A small helical protein binding to a MarR family transcriptional regulator faces a mixed chemical problem. The site is mostly helical, with methionines, alanines and aromatic rings lying among charged and polar side chains. The binder must cover the greasy patches while leaving the polar groups either a partner or access to water.

The target sequence is: MDKPPTSAPSAVPRPGEGKRGTEGYIAYLLRQAAAAARLATERALADLGATPPQFMVLTMLEAYPGASGAEVARLAQLTPQTVNLIIRNLERAGAVAKTAHPGHGRVLQLRVTESGRALLAACKERAGSVNQRLSAGLSPAEEAMVRAWLVRVAVELQ

The starting design, a 66-residue minibinder, is: SDLEEFAELIERALDNAKNEEERERVWNQHKEDFMWFLLFQSIDSSDEDIRAFPEVFEEVKEKYGL

The predicted pose of the binder on its target:
């Protein structure tokens, strides 16, 4: 354990400085950056009154018109209980509607309404904006290098 | 293709797991990553592309008994 400098001790490093910044362990820096990106995305969606699972459910319903709650749960890798709560909330907000299945009165089909499409489009715009902020200030060459490195790490550590 | 790479990365990680406990942890991590992948992928992908990834993900899940 290194001793503090004897002649001119500096201030304790701030978040993003020294060992808590670019001199820190890469594993910690990755964890820190991933947490920040996730939180920024959650906050951007929260400004719309949405959550990532709600965004996912809308995405699945748009891609699979007429899907049941059970099918959405399977596709989104969510529990049926979670999906039922999400669909109820989206229906209350007017973003999703239920209709009776032709020929099967007990089966309900789910669809995204016009309001739901507007919400989905807003979610996509906000997620895209967060993603653009992650690369802000990088040249195209710098961004390419970061992308290649992130992919290489994910593949090689398997 | 993107679908083949997606499946191959997950399968490689599952194959490299030392035991069933580790395989379940690897799978649960990929399950969480899958949601974030699809959310960002959906920004500029067609409905057809968006449908393909959940189907491939389910095929991997079934192949490994997860």
């Amino acid at each position: 354990m290194d001793k503090p400098p004897t002649s001119a001790p500096s201030a304790v490093p701030r978040p993003g400085e020294g060992k808590r910044g670019t001199e820190g362990y890469i594993a910690y820096l990755l964890r820190q950056a991933a947490a920040a990106a996730r939180l920024a995305t959650e906050r951007a969606l929260a400004d719309l009154g949405a959550t990532p699972p709600q965004f996912m459910v809308l995405t699945m319903l748009e891609a699979y018109p007429g899907a049941s709650g059970a099918e959405v749960a399977r596709l989104a890798q969510l529990t049926p209980q979670t999906v039922n709560l999400i669909i109820r909330n989206l229906e209350r907000a007017g973003a999703v509607a239920k209709t009776a299945h032709p020929g099967h009165g007990r089966v309900l089909q789910l669809r995204v309404t016009e309001s739901g499409r507007a919400l989905l489009a807003a979610c996509k715009e906000r997620a895209g904006s967060v993603n653009q902020r992650l690369s802000a200030g990088l040249s195209p060459a710098e961004e390419a290098m970061v992308r290649a490195w992130l992919v290489r790490v994910a593949v090689e550590l398997q | 293709s993107d679908l083949e790479e997606f499946a191959e990365l997950i399968e490689r990680a599952l194959d490299n797991a030392k035991n069933e406990e580790e395989r379940e942890r690897v799978w649960n991590q990929h399950k969480e990553d899958f949601m974030w992948f699809l959310l960002f992928q959906s920004i500029d992908s067609s409905d057809e592309d968006i449908r393909a990834f959940p189907e491939v993900f389910e095929e991997v899940k079934e192949k490994y008994g997860l």

All structures and outcomes here are computed rather than measured, with each effect judged by comparing predicted interfaces. Every candidate carries one or two binder mutations, made on the running best and compared with it.

## Candidate 1: I43P

I43P makes the modelled interaction much weaker. In the starting design, I43 of binder helix 2 rests against target K124 and A127. With proline there, the complex can no longer be predicted reliably, so the new contacts are unknown. Proline lacks a backbone NH for helical hydrogen bonding and may distort this stretch of the binder.

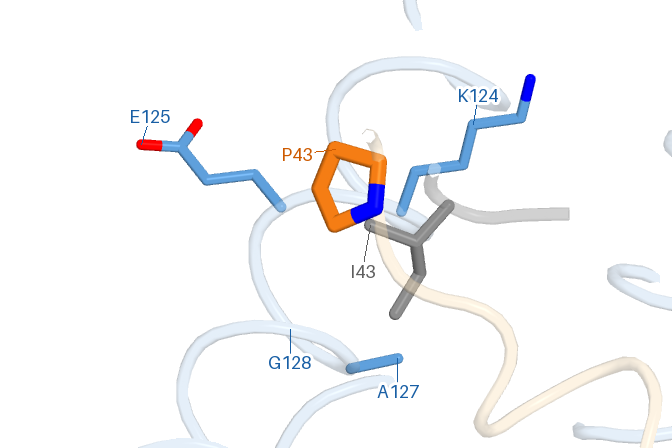
Position 43 in I43P, with the old side chain gray, the new one orange, and target K124, E125, A127 and G128 blue. Here and below, any dashes link polar atoms that lie close in one sampled model; a bond that most other predictions lack is treated as absent in the text.

## Candidate 2: E32D+W36E

With E32D+W36E, the modelled interaction gets weaker. On binder helix 2, E32 forms a salt bridge with target R38, while W36 covers target R38, T41 and P52. The shorter D32 holds no lasting contact, and E36 takes over the salt bridge. The charge pairing thus survives while the ring's packing disappears, a plausible cause of the loss, although the two mutations are not separated.

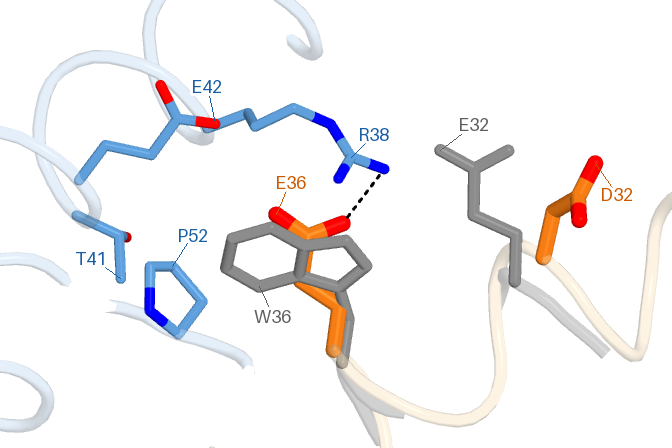
E32D+W36E beside target R38, T41, E42 and P52.

## Candidate 3: N16M

N16M weakens the modelled interaction. N16, on binder helix 1, lies against Q158 at the target's C terminus and hydrogen bonds to its backbone. Methionine still touches Q158 but has no amide to make that bond, which suggests that the polar contact is worth more here than added hydrophobic surface.

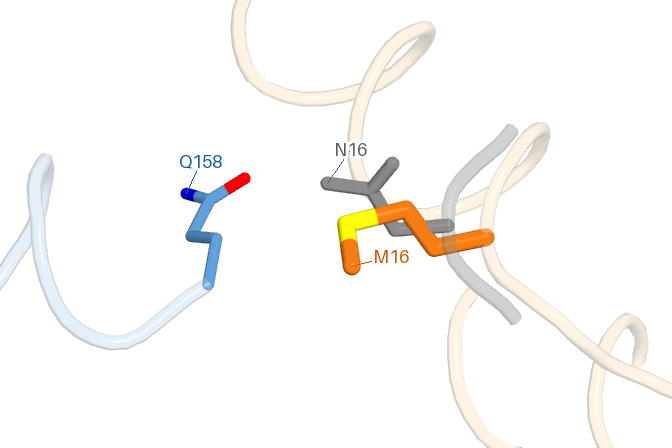
N16M next to target Q158.

## Candidate 4: L9F+L39I

L9F+L39I gives a stronger modelled interaction and becomes the running best. On binder helix 1, L9 reaches only target V155, whereas F9 spreads across A154, V155 and Q158 and adds a backbone hydrogen bond to Q158. On helix 2, I39 keeps leucine's contacts with target F55 and M56 but gives up P52. The broad phenyl ring is an attractive explanation, though neither mutation is tested alone.

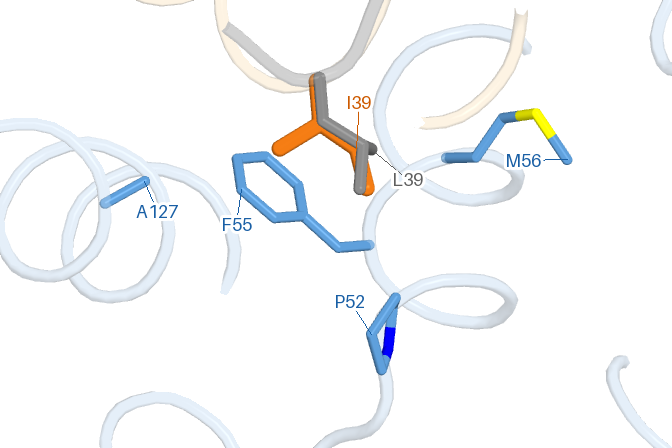
L39I among target P52, F55, M56 and A127.

## Candidate 5: L38I+F40P

For L38I+F40P, the modelled interaction is far weaker. Both positions lie in binder helix 2, where L38 meets target M56 and M60 and F40 meets target T41, A127 and N131. The mutant yields no trustworthy binding arrangement. Replacing a large ring with a helix-breaking proline is the more drastic change, but this candidate cannot apportion the blame.

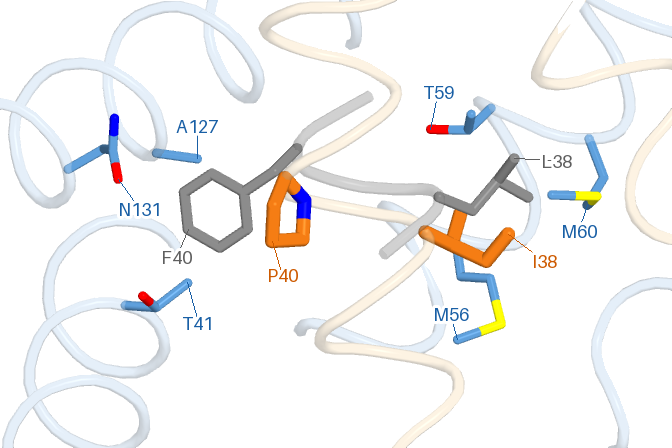
L38I+F40P with target T41, M56, T59, M60, A127 and N131.

## Candidate 6: E32Q

E32Q leaves the modelled interaction essentially unchanged, and the running best keeps E32. The neutral glutamine loses the salt bridge to target R38 and finds no persistent replacement. That bridge apparently contributes little, perhaps because water competes for both charges. By inference, W36E is the likelier source of the loss in candidate 2.

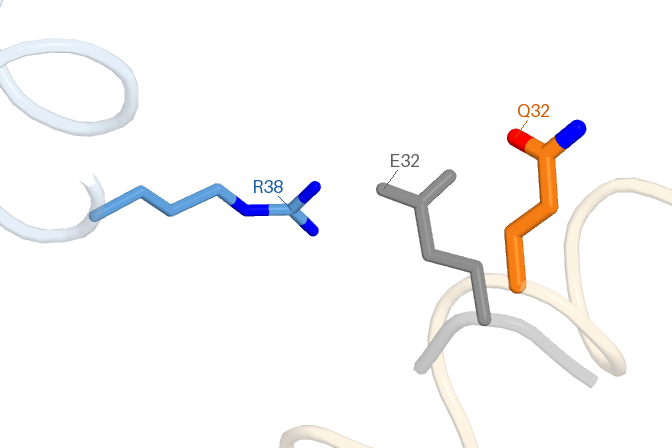
E32Q near target R38.

## Candidate 7: W36Y+I39W

The modelled interaction weakens sharply with W36Y+I39W. Binder Y36 retains target R38 and T41 but misses P52. Binder W39 keeps target F55, leaves M56, and extends to T41, L45, C123, R126 and A127, hydrogen bonding to the backbone of C123. Meanwhile, binder D47 and I50 lose contact with target A63. The bulky indole may shift the binder out of its seat, though the smaller ring at 36 could also contribute. A wider spread of contacts need not mean a better fit.

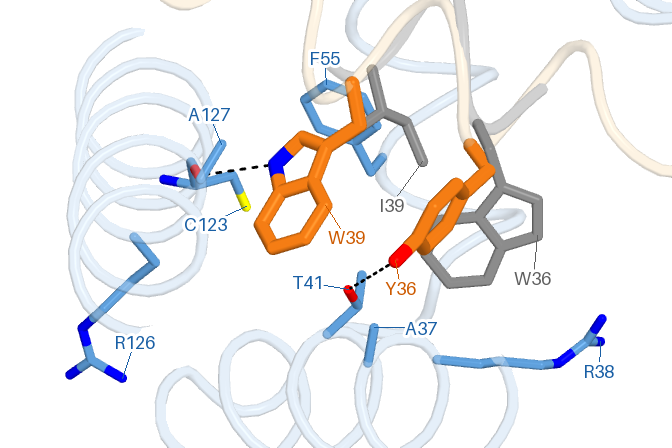
W36Y+I39W amid target R38, T41, F55, C123, R126 and A127.

## Candidate 8: P54V

P54V strengthens the modelled interaction and is carried forward. P54, in binder helix 3, sits against target M60 and L75. Valine preserves those contacts and adds Y64, while binder E58 gains a salt bridge with target R74. A compact branched side chain seems to suit this hydrophobic patch, and restoring the backbone NH may also steady the helix.

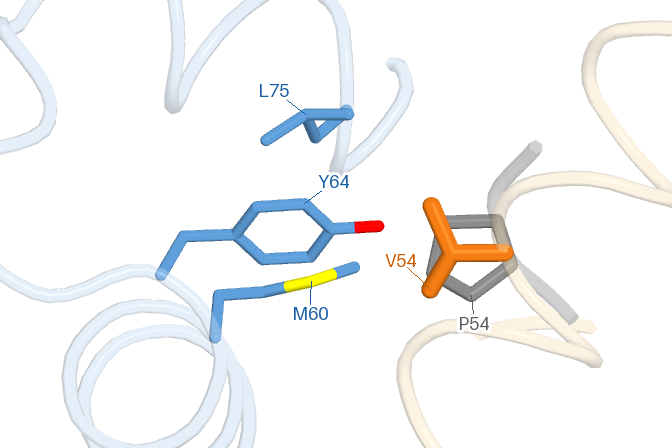
P54V against target M60, Y64 and L75.

## Candidate 9: I50E+V54M

I50E+V54M produces a much weaker modelled interaction. Binder I50, on helix 3, packs against target T59 and A63, but E50 only grazes A63. Binder M54 keeps target M60 and Y64 and loses L75. A carboxylate is a poor partner for these small side chains and may be repelled by target E62, while methionine may fit less snugly than valine. Either mutation, or both, could be responsible.

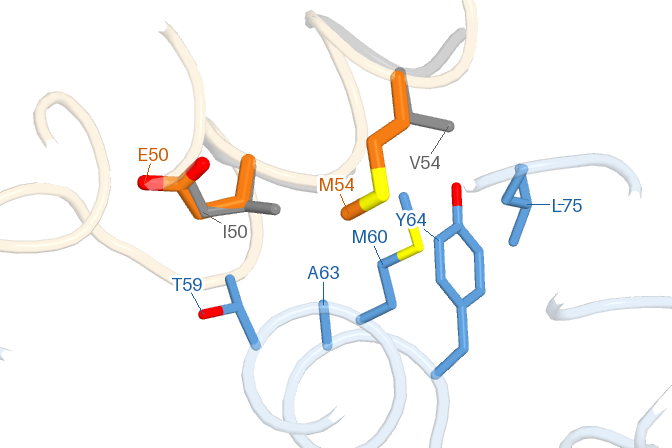
I50E+V54M with target T59, M60, A63, Y64 and L75.

## Candidate 10: R51Y

Under R51Y, the modelled interaction becomes far weaker. R51 of binder helix 3 lies along target A63 and Y64 and hydrogen bonds to the backbone of A63. Tyrosine retains only the Y64 contact, and binder S42 and I43 also lose their hold on target K124. Arginine's flexible chain and hydrogen-bonding tip appear to anchor the binder in a way the rigid ring cannot.

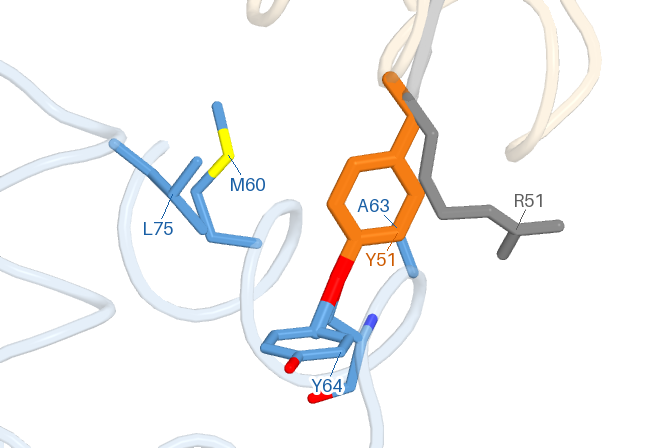
R51Y beside target M60, A63, Y64 and L75.

## Candidate 11: S42E

S42E greatly weakens the modelled interaction. Binder S42, on helix 2, makes a backbone hydrogen bond to target K124. Glutamate replaces this with a salt bridge to the same lysine and presses against target F55 and T59, while binder I39 loses target M56 and binder I43 loses K124. The cost of crowding a larger, charged group against F55 probably exceeds what the salt bridge returns.

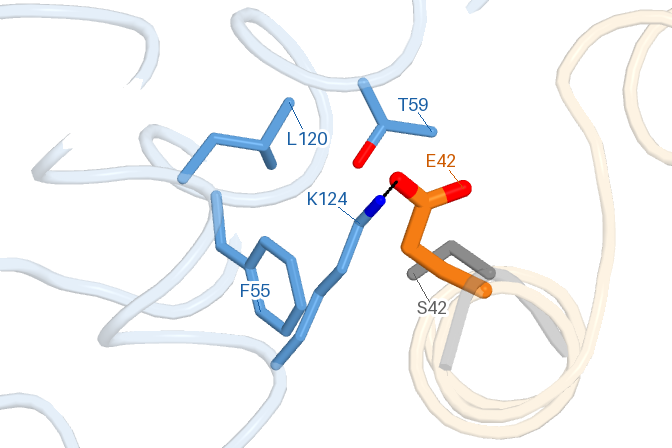
S42E among target F55, T59, L120 and K124.

## Candidate 12: I50K

I50K yields a weaker modelled interaction. The binder's lysine forms a salt bridge with target E62, but it abandons isoleucine's packing on T59 and A63 and approaches the like-charged target K124. Both charges tried at position 50 forfeit packing, which suggests a preference for a nonpolar side chain, although only lysine is tested alone.

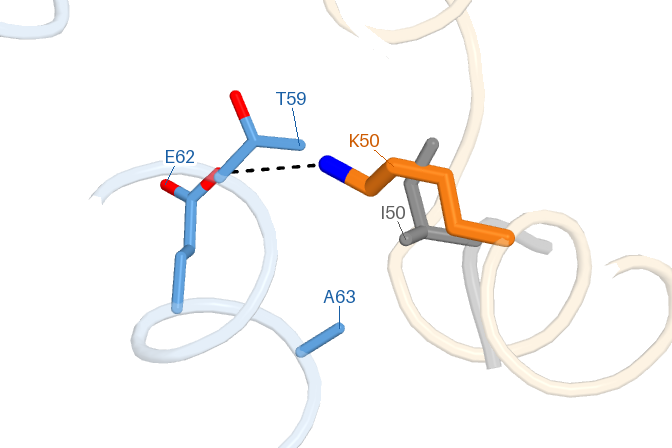
I50K near target T59, E62 and A63.

## Candidate 13: F9Y+K61T

The modelled interaction gets weaker with F9Y+K61T. Binder Y9 still contacts target A154 and Q158, with a hydrogen bond to the latter, but no longer covers V155. On binder helix 3, T61 touches target Q77 without the hydrogen bond that K61 makes. One mutation sacrifices a hydrophobic contact and the other a polar one, and their shares are unresolved.

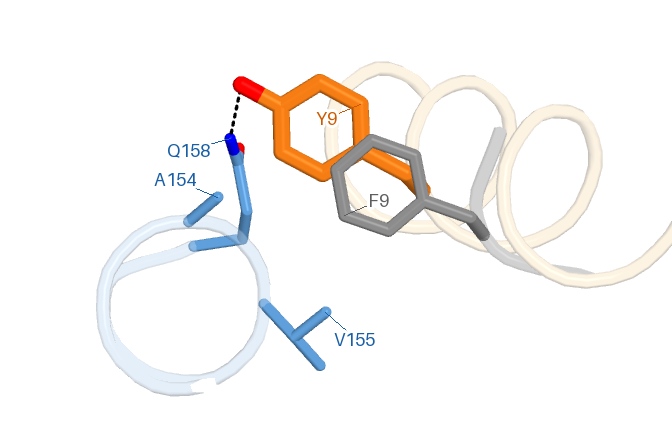
F9Y with target A154, V155 and Q158.

## Candidate 14: F34V+K61S

F34V+K61S weakens the modelled interaction. F34, on binder helix 2, only brushes target M60 and L75, and valine makes no consistent contact. Binder S61 preserves the hydrogen bond to target Q77. These small local changes explain little. Farther away, binder F9 loses target V155 and its bond to Q158, and binder N16 stops packing on Q158, hinting at a shift of helix 1.

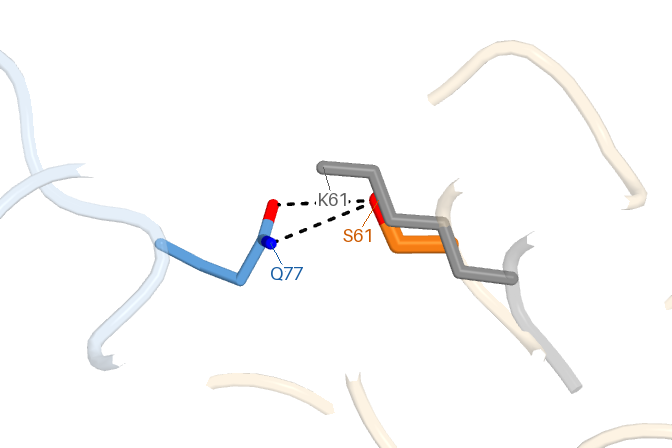
K61S next to target Q77.

## Candidate 15: N28E+L38I

With N28E+L38I, the modelled interaction grows stronger, and this candidate becomes the running best. Binder position 28, in helix 2, has no regular target contact as either residue. Binder position 38 switches from target M60 to M56, and binder F34 now settles against target M56 and Q77. Repacking around the methionine may explain the gain, but an indirect effect of E28 cannot be excluded. That L38I is tolerated here points to F40P as the main problem in candidate 5.

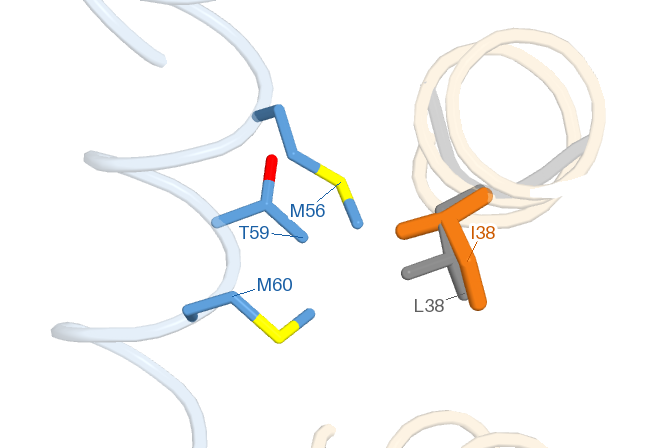
L38I beside target M56, T59 and M60.

## Candidate 16: W27F

W27F makes no appreciable difference to the modelled interaction, so the running best retains W27. Either ring at this position of binder helix 2 merely skims target Q77, and a new hydrogen bond from binder E58 to Q77 brings no evident benefit. The position seems peripheral enough to accept both.

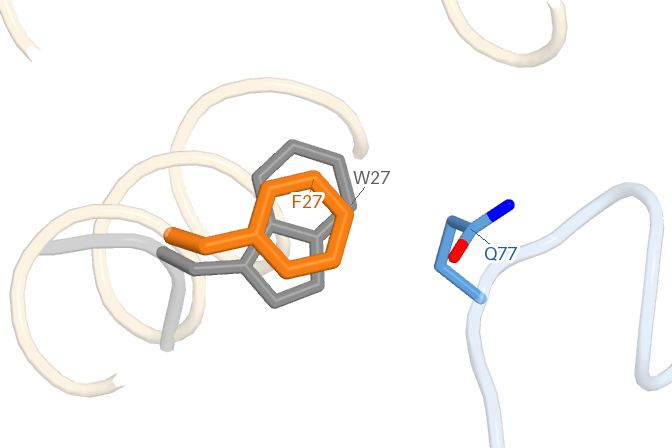
W27F near target Q77.

## The resulting design

The best design overall is candidate 15, which carries L9F+N28E+L38I+L39I+P54V. Its interface is predicted with confidence, and its modelled interaction is much stronger than that of the starting design.

Its sequence is: SDLEEFAEFIERALDNAKNEEERERVWEQHKEDFMWFIIFQSIDSSDEDIRAFVEVFEEVKEKYGL

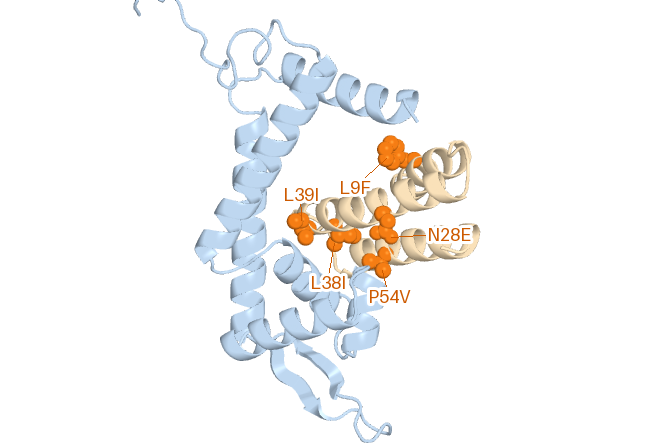
The final complex, with the target pale blue, the binder pale orange, and side chains that differ from the start as orange spheres.

## What the target wants

The predictions favor an unbroken binder helix 2 with a hydrophobic face. Binder F34, M35, I38 and I39 gather around target M56, W36 covers target R38, T41 and P52, and F40 and I43 meet the surface around target A127. Binder position 42 does better as a small serine than as glutamate.

On binder helix 3, the predictions favor isoleucine at 50 against target A63, arginine at 51 to bond with that residue's backbone, and a compact valine at 54 against target M60 and Y64. On helix 1, they favor phenylalanine at 9 over target A154 and V155, and a hydrogen-bonding asparagine at 16 for target Q158. Support is firmest at binder positions 16, 42, 43, 50, 51 and 54, where single mutations alter the outcome, while positions 27 and 32 tolerate conservative changes.

The predictions disfavor proline at binder positions 40 and 43, charge at 42 and 50, and possibly a very large ring at 39. Above all, they argue against trading close packing or a hydrogen bond to the target's backbone for a new salt bridge.